# Mutating a nanobody against PhnB

The starting design was a nanobody (VHH) of 114 residues, modelled against the PhnB protein of Allobranchiibius, which it met with all three CDR loops and part of its framework.

Target sequence: MAISLNPYLNFKGRAREAMTFYASVLGGTPDLVTFAQFKMPVPAGEEENIMHGYLRTEKGLELMGADVPSTMQMNPVGGMTISLSGEADDDDELTAYWKGLSEGAKIDMPLEKAPWGAKFGQLTDKFGVPWLVNIQLEQPGS

Starting nanobody: QVQLVESGGGLVQAGGSLRLSCAASGSSERFFIEGWYRQAPGKQRELVAAIHILGEIFYADSVKGRFTLSRDNAKNTVYLQMNSLKPEDTAVYYCNVYRLKNYWGQGTQVTVSS

Backbone model:
């Protein structure tokens, strides 16, 4: 069994909307399954929430997400940001991701050239998920 | 192709125990959800127990405290320990695993006599 590492995003009823949005920005089609499809016992009104959501884009980006049942504790998480990083050849693609993620977002730092030779930006998306984009435009020693 | 091999079913008297096994092969990636369902004659297939890839386990109310689901990652196998069996547990038990689509075992008969 191979080890994997990817973000797992927790929501309270918004996972379908969120994962569909991320697919529209990053590409791919999210695989979404509900508690009802698996006949899982959850509180009334939560049966159509997302038990597991998975997105893998053609470029190999991976996200998972789910709606935490109200009977389970949802840990608050701070100090984490999802990073999308690349180099000059990735500028158009990463800028497009930034533009898509910006829809309805709070822009914490606009995507602009920074003194260290990169385009850098930070936002909090409309689901409360923090992202950064870093595009290294200058190679060290060039 | 994913292949599921179920074992451990049979006939047992009320109050007895059985251990079901489901060994999966033919997948290089982890399943998101794995578990057991059962179907008695004339009834709809119902959840018995399932485990999410993050380790969360869900049980049907009718089996809580009597059945225990566990997973052996090295063997890619899920187990259902069924204790304090009752005649109403009589059913065909189906292994289920899910990644992008559902895969089902052939079913194993569990019969609990009074």
């Amino acid at each position: 069994m191979a080890i994997s590492l990817n973000p797992y995003l927790n929501f309270k009823g918004r996972a379908r909307e969120a994962m569909t949005f991320y697919a529209s920005v990053l590409g791919g089609t999210p695989d979404l399954v509900t508690f009802a499809q698996f006949k899982m016992p959850v509180p009334a009104g939560e049966e159509e929430n997302i038990m597991h959501g998975y997105l893998r884009t053609e470029k190999g980006l991976e996200l998972m997400g789910a709606d935490v049942p109200s009977t389970m504790q949802m840990n608050p998480v701070g100090g984490m940001t999802i990073s999308l990083s690349g180099e000059a050849d990735d500028d158009d693609e990463l800028t497009a991701y930034w533009k898509g993620l910006s829809e309805g977002a709070k822009i914490d730092m606009p995507l602009e050239k920074a003194p260290w030779g990169a385009k850098f930006g930070q936002l909090t998306d409309k689901f409360g998920v923090p992202w950064l984009v870093n595009i290294q435009l200058e190679q060290p020693g060039s | 192709q994913v292949q599921l091999v179920e074992s451990g079913g049979g006939l047992v008297q009320a109050g007895g125990s059985l251990r079901l096994s489901c060994a999966a092969s033919g997948s290089s990636e982890r399943f998101f959800i794995e578990g057991w369902y059962r179907q008695a004659p004339g009834k709809q297939r119902e959840l018995v127990a399932a485990i999410h890839i993050l380790g969360e386990i869900f049980y049907a109310d009718s089996v809580k405290g009597r059945f225990t689901l566990s997973r052996d990652n090295a063997k890619n196998t899920v187990y259902l320990q069924m204790n304090s069996l009752k005649p109403e547990d009589t059913a065909v038990y189906y292994c289920n695993v899910y990644r992008l689509k559902n895969y089902w075992g052939q079913g194993t008969q569990v019969t609990v006599s009074s």

Residues are numbered sequentially along each chain, not by an antibody scheme. In CDR1, Arg30 touched target Met1, Phe32 lay against target His52 and Tyr54, and Ile33 met target Phe38 and Met51. In CDR2, the binder's own His52 hydrogen-bonded to target Tyr8 and His52, while Phe58 sat among target Phe35, Met40, Pro41 and Met51. CDR3 reached the target strand carrying Asp31 and Val33. Framework residues Tyr37, Arg45 and Leu47 held the target segment from Phe38 to Met40.

All structures and mutation effects described here were inferred from computational predictions, not measured. Each step was compared with the baseline, the best design up to that point.

## Step 1: Y98Q+L100Y

Y98Q+L100Y was predicted to bind far more loosely than the baseline. In CDR3, Tyr98 had hydrogen-bonded to target Asp31 and rested against target Val33 and Phe38, while Leu100 touched that same aspartate. The variant could not be placed reliably, so its contacts were unknown. Losing the ring at position 98 was a plausible cause, but the two mutations were not separated.

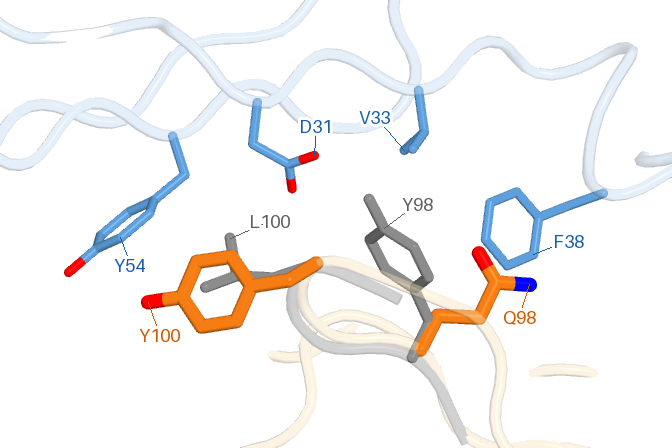
Y98Q+L100Y laid onto the earlier pose near target Asp31, Val33, Phe38 and Tyr54, with old side chains gray, new ones orange and target residues blue. These views use one predicted model apiece and draw its polar contacts as dashes; the description keeps to bonds found in a majority of the models.

## Step 2: I57L

The I57L variant roughly tied with the baseline on predicted affinity and was not kept. Neither isoleucine nor leucine at this CDR2 position made consistent contact with the target, which probably left the swap little to affect.

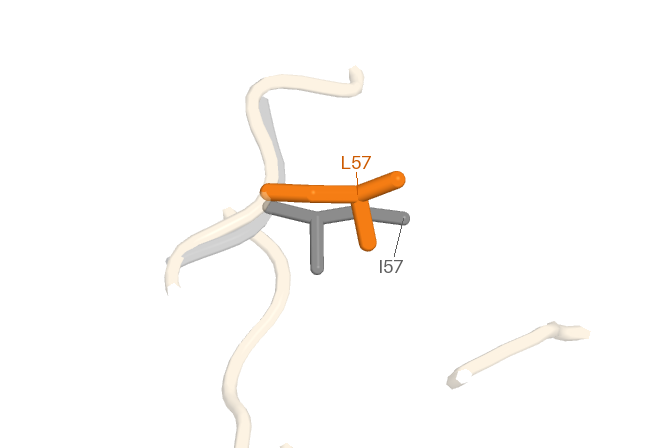
I57L, with no target residue near enough to be drawn.

## Step 3: F58W

F58W made the nanobody an about equivalent binder in the prediction, so the baseline stayed. Tryptophan retained target Phe35, Met40 and Pro41, gave up Met51, and reached Val42, Pro69 and Met72. This hydrophobic patch apparently had room for a larger aromatic ring, but wider contact brought no clear benefit.

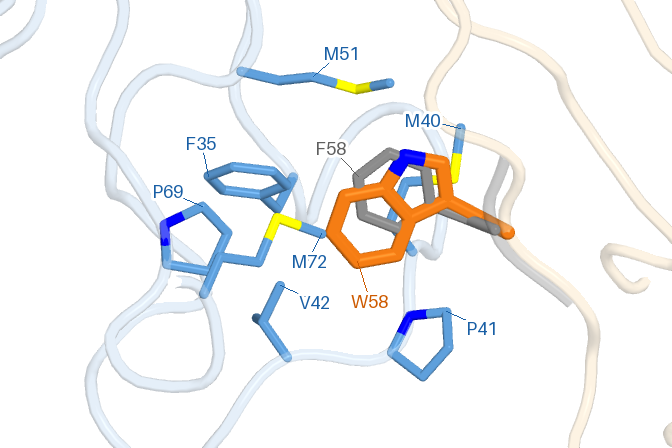
F58W among target Phe35, Met40, Pro41, Val42, Met51, Pro69 and Met72.

## Step 4: F32S+F58W

F32S+F58W was expected to bind more loosely than the baseline. No dependable model of the complex emerged. Because F58W alone had been neutral, the loss pointed to F32S, at least in this pairing. A small polar serine probably could not replace the phenyl ring that had covered target His52 and Tyr54.

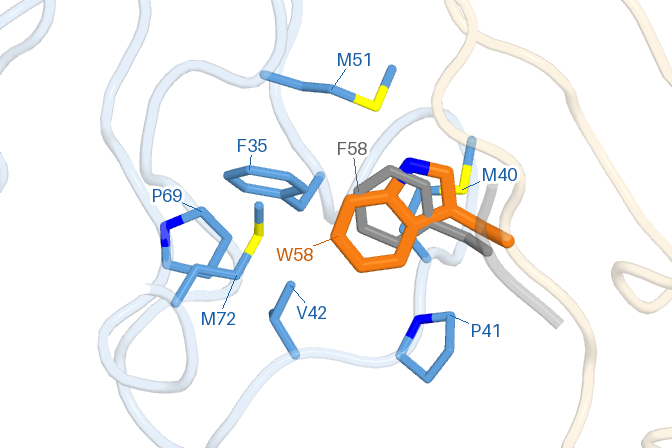
The F58W mutation of this pair, near target Phe35, Met40, Pro41 and Met51.

## Step 5: F58P

Against the baseline, F58P lost heavily on computed affinity. Its position on the target was uncertain. Proline removed the ring that had lain among target Phe35, Met40, Pro41 and Met51. It also restricts the backbone and lacks an amide hydrogen, so it may have distorted the end of CDR2.

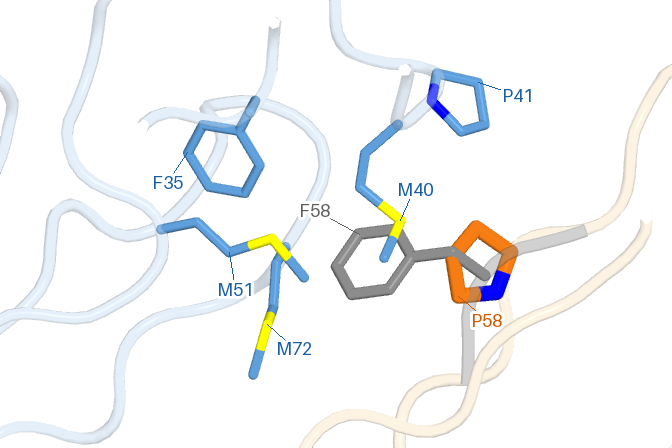
F58P beside target Phe35, Met40, Pro41, Met51 and Met72.

## Step 6: L54Q

L54Q made the nanobody a better predicted binder and became the baseline. Glutamine lay against target Tyr8 as leucine had, while the hydrogen bond between binder His52 and target His52 disappeared. These contacts did not explain the gain, although an amide may have suited this CDR2 site near the polar target Asn10.

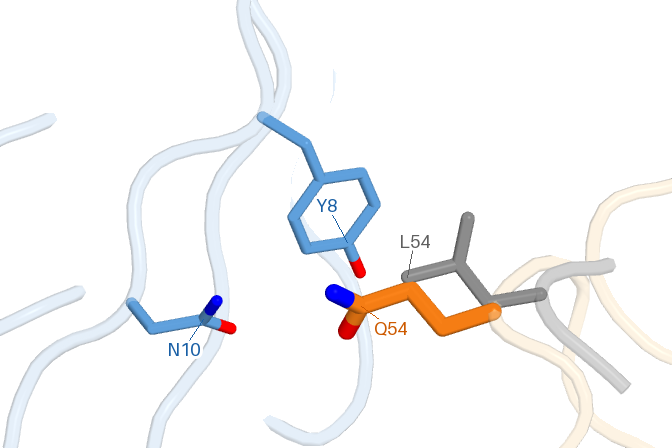
L54Q beside target Tyr8 and Asn10.

## Step 7: H52F

With H52F, modelled binding was far looser than the baseline's. Binder His52 had hydrogen-bonded to target Tyr8 and the backbone of target Met51, touching both residues. Phenylalanine kept only the nonpolar contact with Met51. Elsewhere, binder Ile53 gained target Met64, but binder Ile33, Ala50 and Phe58 lost target Met51, Met40 and Phe35, respectively. Histidine's ring nitrogens probably anchored CDR2 in a way that a phenyl ring could not.

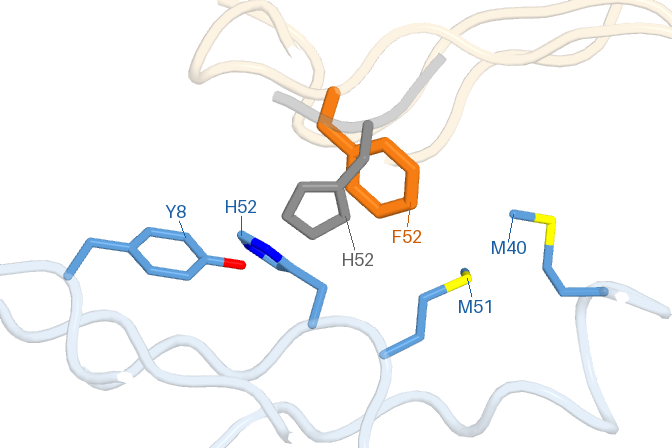
Binder mutation H52F near target Tyr8, Met40, Met51 and His52.

## Step 8: F58L

The F58L variant lost to the baseline on predicted affinity. In this baseline, binder Phe58 touched target Phe35, Met40, Pro41 and Met72. Leucine held only the methionines, and binder Glu56 lost its contact with Met72. Hydrophobic character alone seemed insufficient without the breadth of a ring.

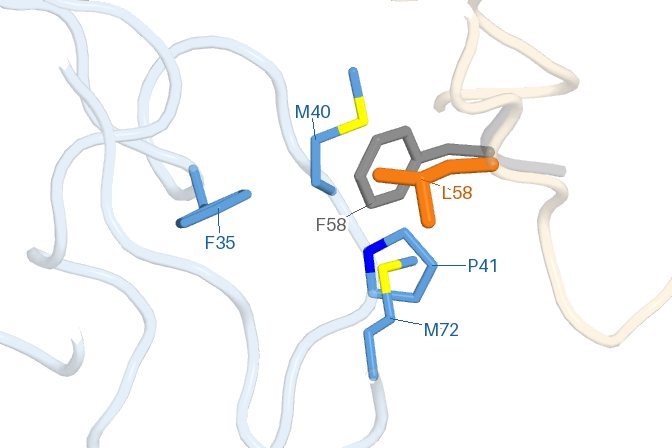
F58L among target Phe35, Met40, Pro41 and Met72.

## Step 9: E56R+I57L

E56R+I57L gave a better binder in the prediction, and both mutations were carried forward. In CDR2, Glu56 had touched target Met72, and the longer arginine reached target Val68 as well. Binder Leu57 only grazed Met72, and a backbone hydrogen bond between binder Ser28 and target Ala2 was lost.

The earlier neutrality of I57L suggested that arginine mattered more, perhaps through its reach or its positive charge near target Asp67. However, no salt bridge was seen, and E56R was never tested alone.

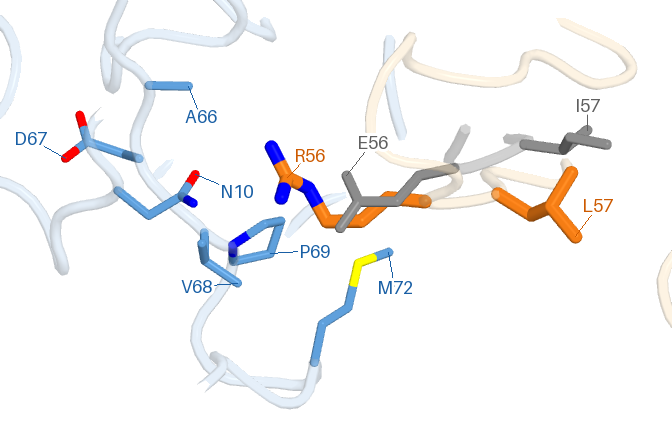
E56R+I57L near target Asp67, Val68, Pro69 and Met72.

## Step 10: F58K

F58K was computed to bind far more loosely than the baseline. Binder Phe58 had been surrounded by target Phe35, Met40, Pro41, Met51, Pro69 and Met72, whereas the lysine variant had no trustworthy placement. Burying a charge among such nonpolar side chains would probably have been costly.

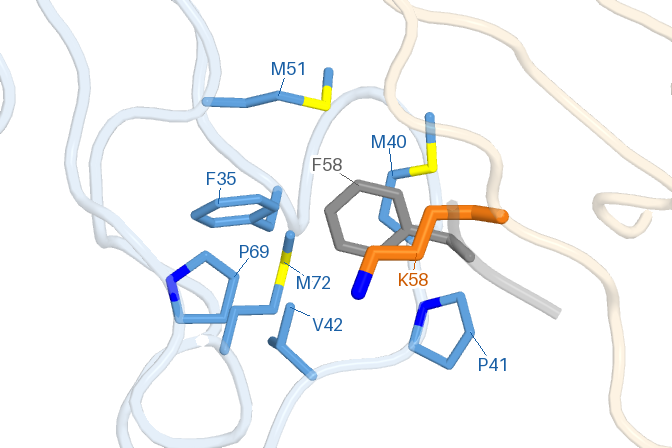
F58K among target Phe35, Met40, Pro41, Met51, Pro69 and Met72.

## Step 11: F32L+L57I

F32L+L57I fell behind the baseline on predicted affinity. Binder Phe32 had by now lain against target His52 and Met64, and leucine kept only the histidine. Either residue at binder position 57 merely brushed target Met72. Binder Phe58 also lost target Met51, Leu100 lost target Tyr54, and Tyr98 lost its hydrogen bond to target Asp31. Removing the ring at position 32 was the likelier cause, in line with step 4, though it was not isolated.

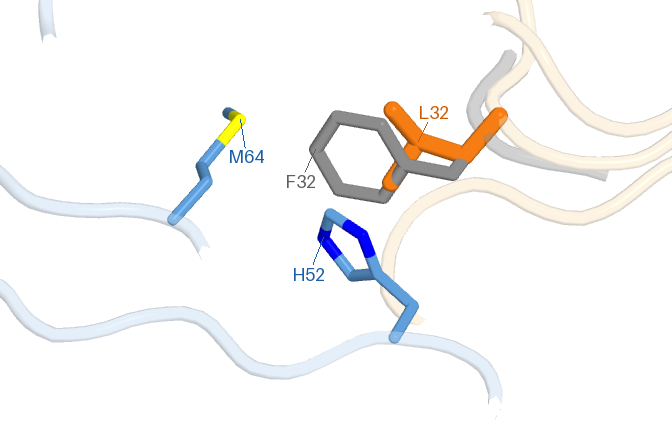
The F32L mutation of this pair, beside target His52 and Met64.

## Step 12: F32Y+F58P

F32Y+F58P made the nanobody a much poorer predicted binder than the baseline. Binder Tyr32 preserved the contacts with target His52 and Met64, but Pro58 retained only target Met40 from the whole hydrophobic patch. Together with step 5, this implicated proline and left the effect of tyrosine alone unknown.

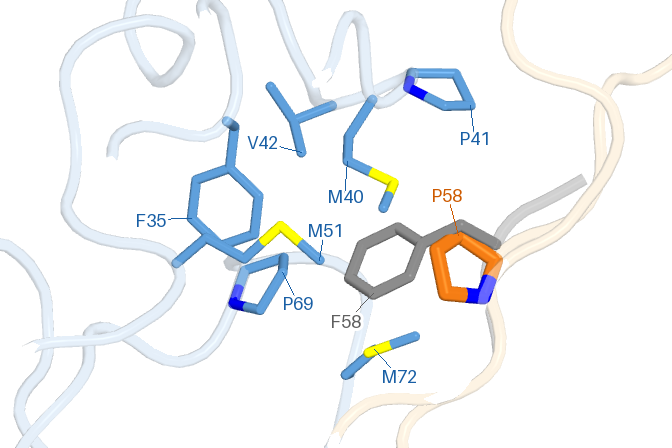
The F58P mutation of this pair, near target Phe35, Met40, Pro41 and Met72.

## Step 13: L57I+Y98I

L57I+Y98I was expected to bind much more loosely than the baseline. The modelled complex was too uncertain to yield contacts. Binder Leu57 had scarcely met the target, whereas Tyr98 had hydrogen-bonded to target Asp31 and covered Val33 and Phe38. As in step 1, losing the tyrosine was the natural suspect, but a second mutation again prevented firm attribution.

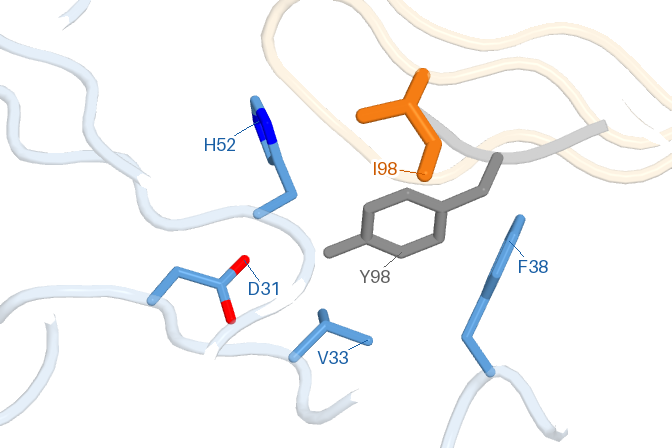
The Y98I mutation of this pair, near target Asp31, Val33, Phe38 and His52.

## Step 14: F58V

The F58V variant lost to the baseline on modelled affinity. Valine reached only target Met40 and Pro41, and binder Arg56 lost target Val68. Like leucine, valine appeared too small to span the patch.

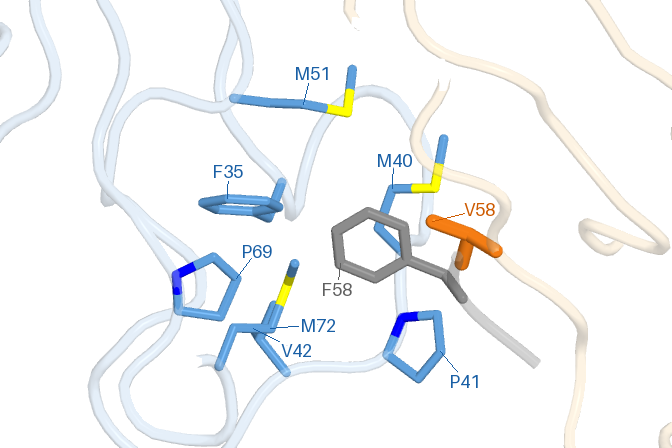
F58V among target Phe35, Met40, Pro41, Met51, Pro69 and Met72.

## Step 15: I33A

I33A produced a better predicted binder and became the baseline. In CDR1, Ile33 had touched target Phe38 and Met51, and alanine kept only Met51. Binder Ala50 lost target Met40, Phe58 lost target Met51, and Tyr98 lost its hydrogen bond to target Asp31. These losses did not account for an improvement. The smaller side chain may have relieved crowding.

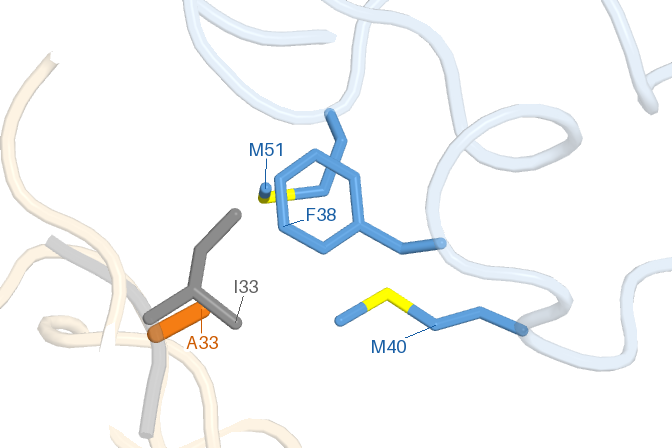
I33A near target Phe38, Met40 and Met51.

## Step 16: N102D

N102D was predicted to bind about as well as the baseline and was not kept. In CDR3, Asn102 had rested against target Phe38, which aspartate only skimmed. Neither the lighter contact nor the added charge seemed to matter much.

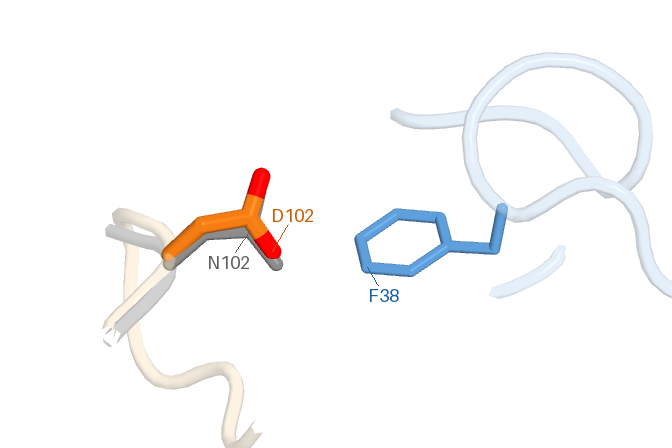
N102D beside target Phe38.

## Step 17: S28T

The S28T variant roughly tied with the baseline on computed affinity and was not adopted. In CDR1, Ser28 had hardly reached target Met1, and threonine's extra methyl group came with fuller contact. Chain ends are often mobile, which may be why this earned nothing.

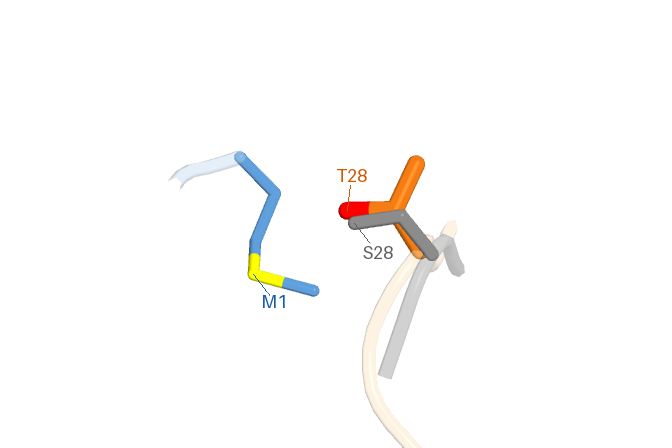
S28T beside target Met1.

## The final design: I33A+L54Q+E56R+I57L

The best design was the baseline set in step 15. It was predicted to bind far better than the start, with a confidently modelled interface in which binder Gln54 also hydrogen-bonded to target Asn10.

Final nanobody: QVQLVESGGGLVQAGGSLRLSCAASGSSERFFAEGWYRQAPGKQRELVAAIHIQGRLFYADSVKGRFTLSRDNAKNTVYLQMNSLKPEDTAVYYCNVYRLKNYWGQGTQVTVSS

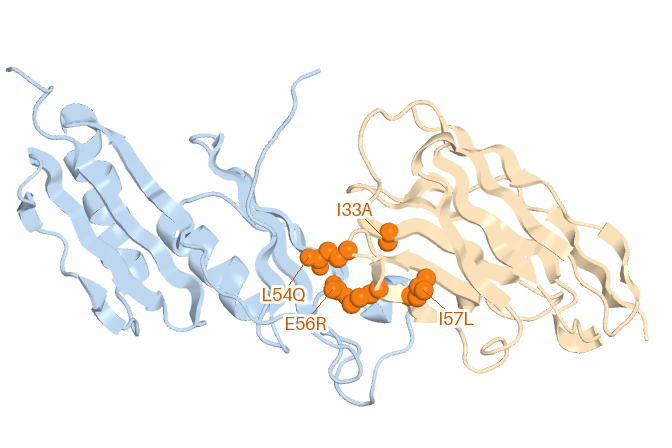
The whole final complex, with the target pale blue, the binder pale orange and side chains that differ from the start as orange spheres.

## What PhnB wanted from a binder

The predictions favored a broad aromatic side chain at binder position 58, against target Phe35, Met40, Pro69 and Met72. Phenylalanine and tryptophan served about equally. They also favored histidine at binder position 52, hydrogen-bonded to target Tyr8 and the Met51 backbone. Paired mutations gave less direct support for binder Phe32, against target His52 and Met64, and binder Tyr98, against target Val33, Phe38 and His52. Framework Tyr37, Arg45 and Leu47 still held target Phe38 to Met40, but were never varied.

Around this core, the models preferred a small alanine at binder position 33, a polar glutamine at 54, and arginine at 56 together with leucine at 57. Conservative single swaps at 28, 57 and 102 made little difference.

The predictions argued most strongly against proline or lysine at binder position 58 and phenylalanine at 52. They also disfavored smaller aliphatic residues at 58 and, with less certainty about the cause, loss of the aromatic rings at 32 and 98.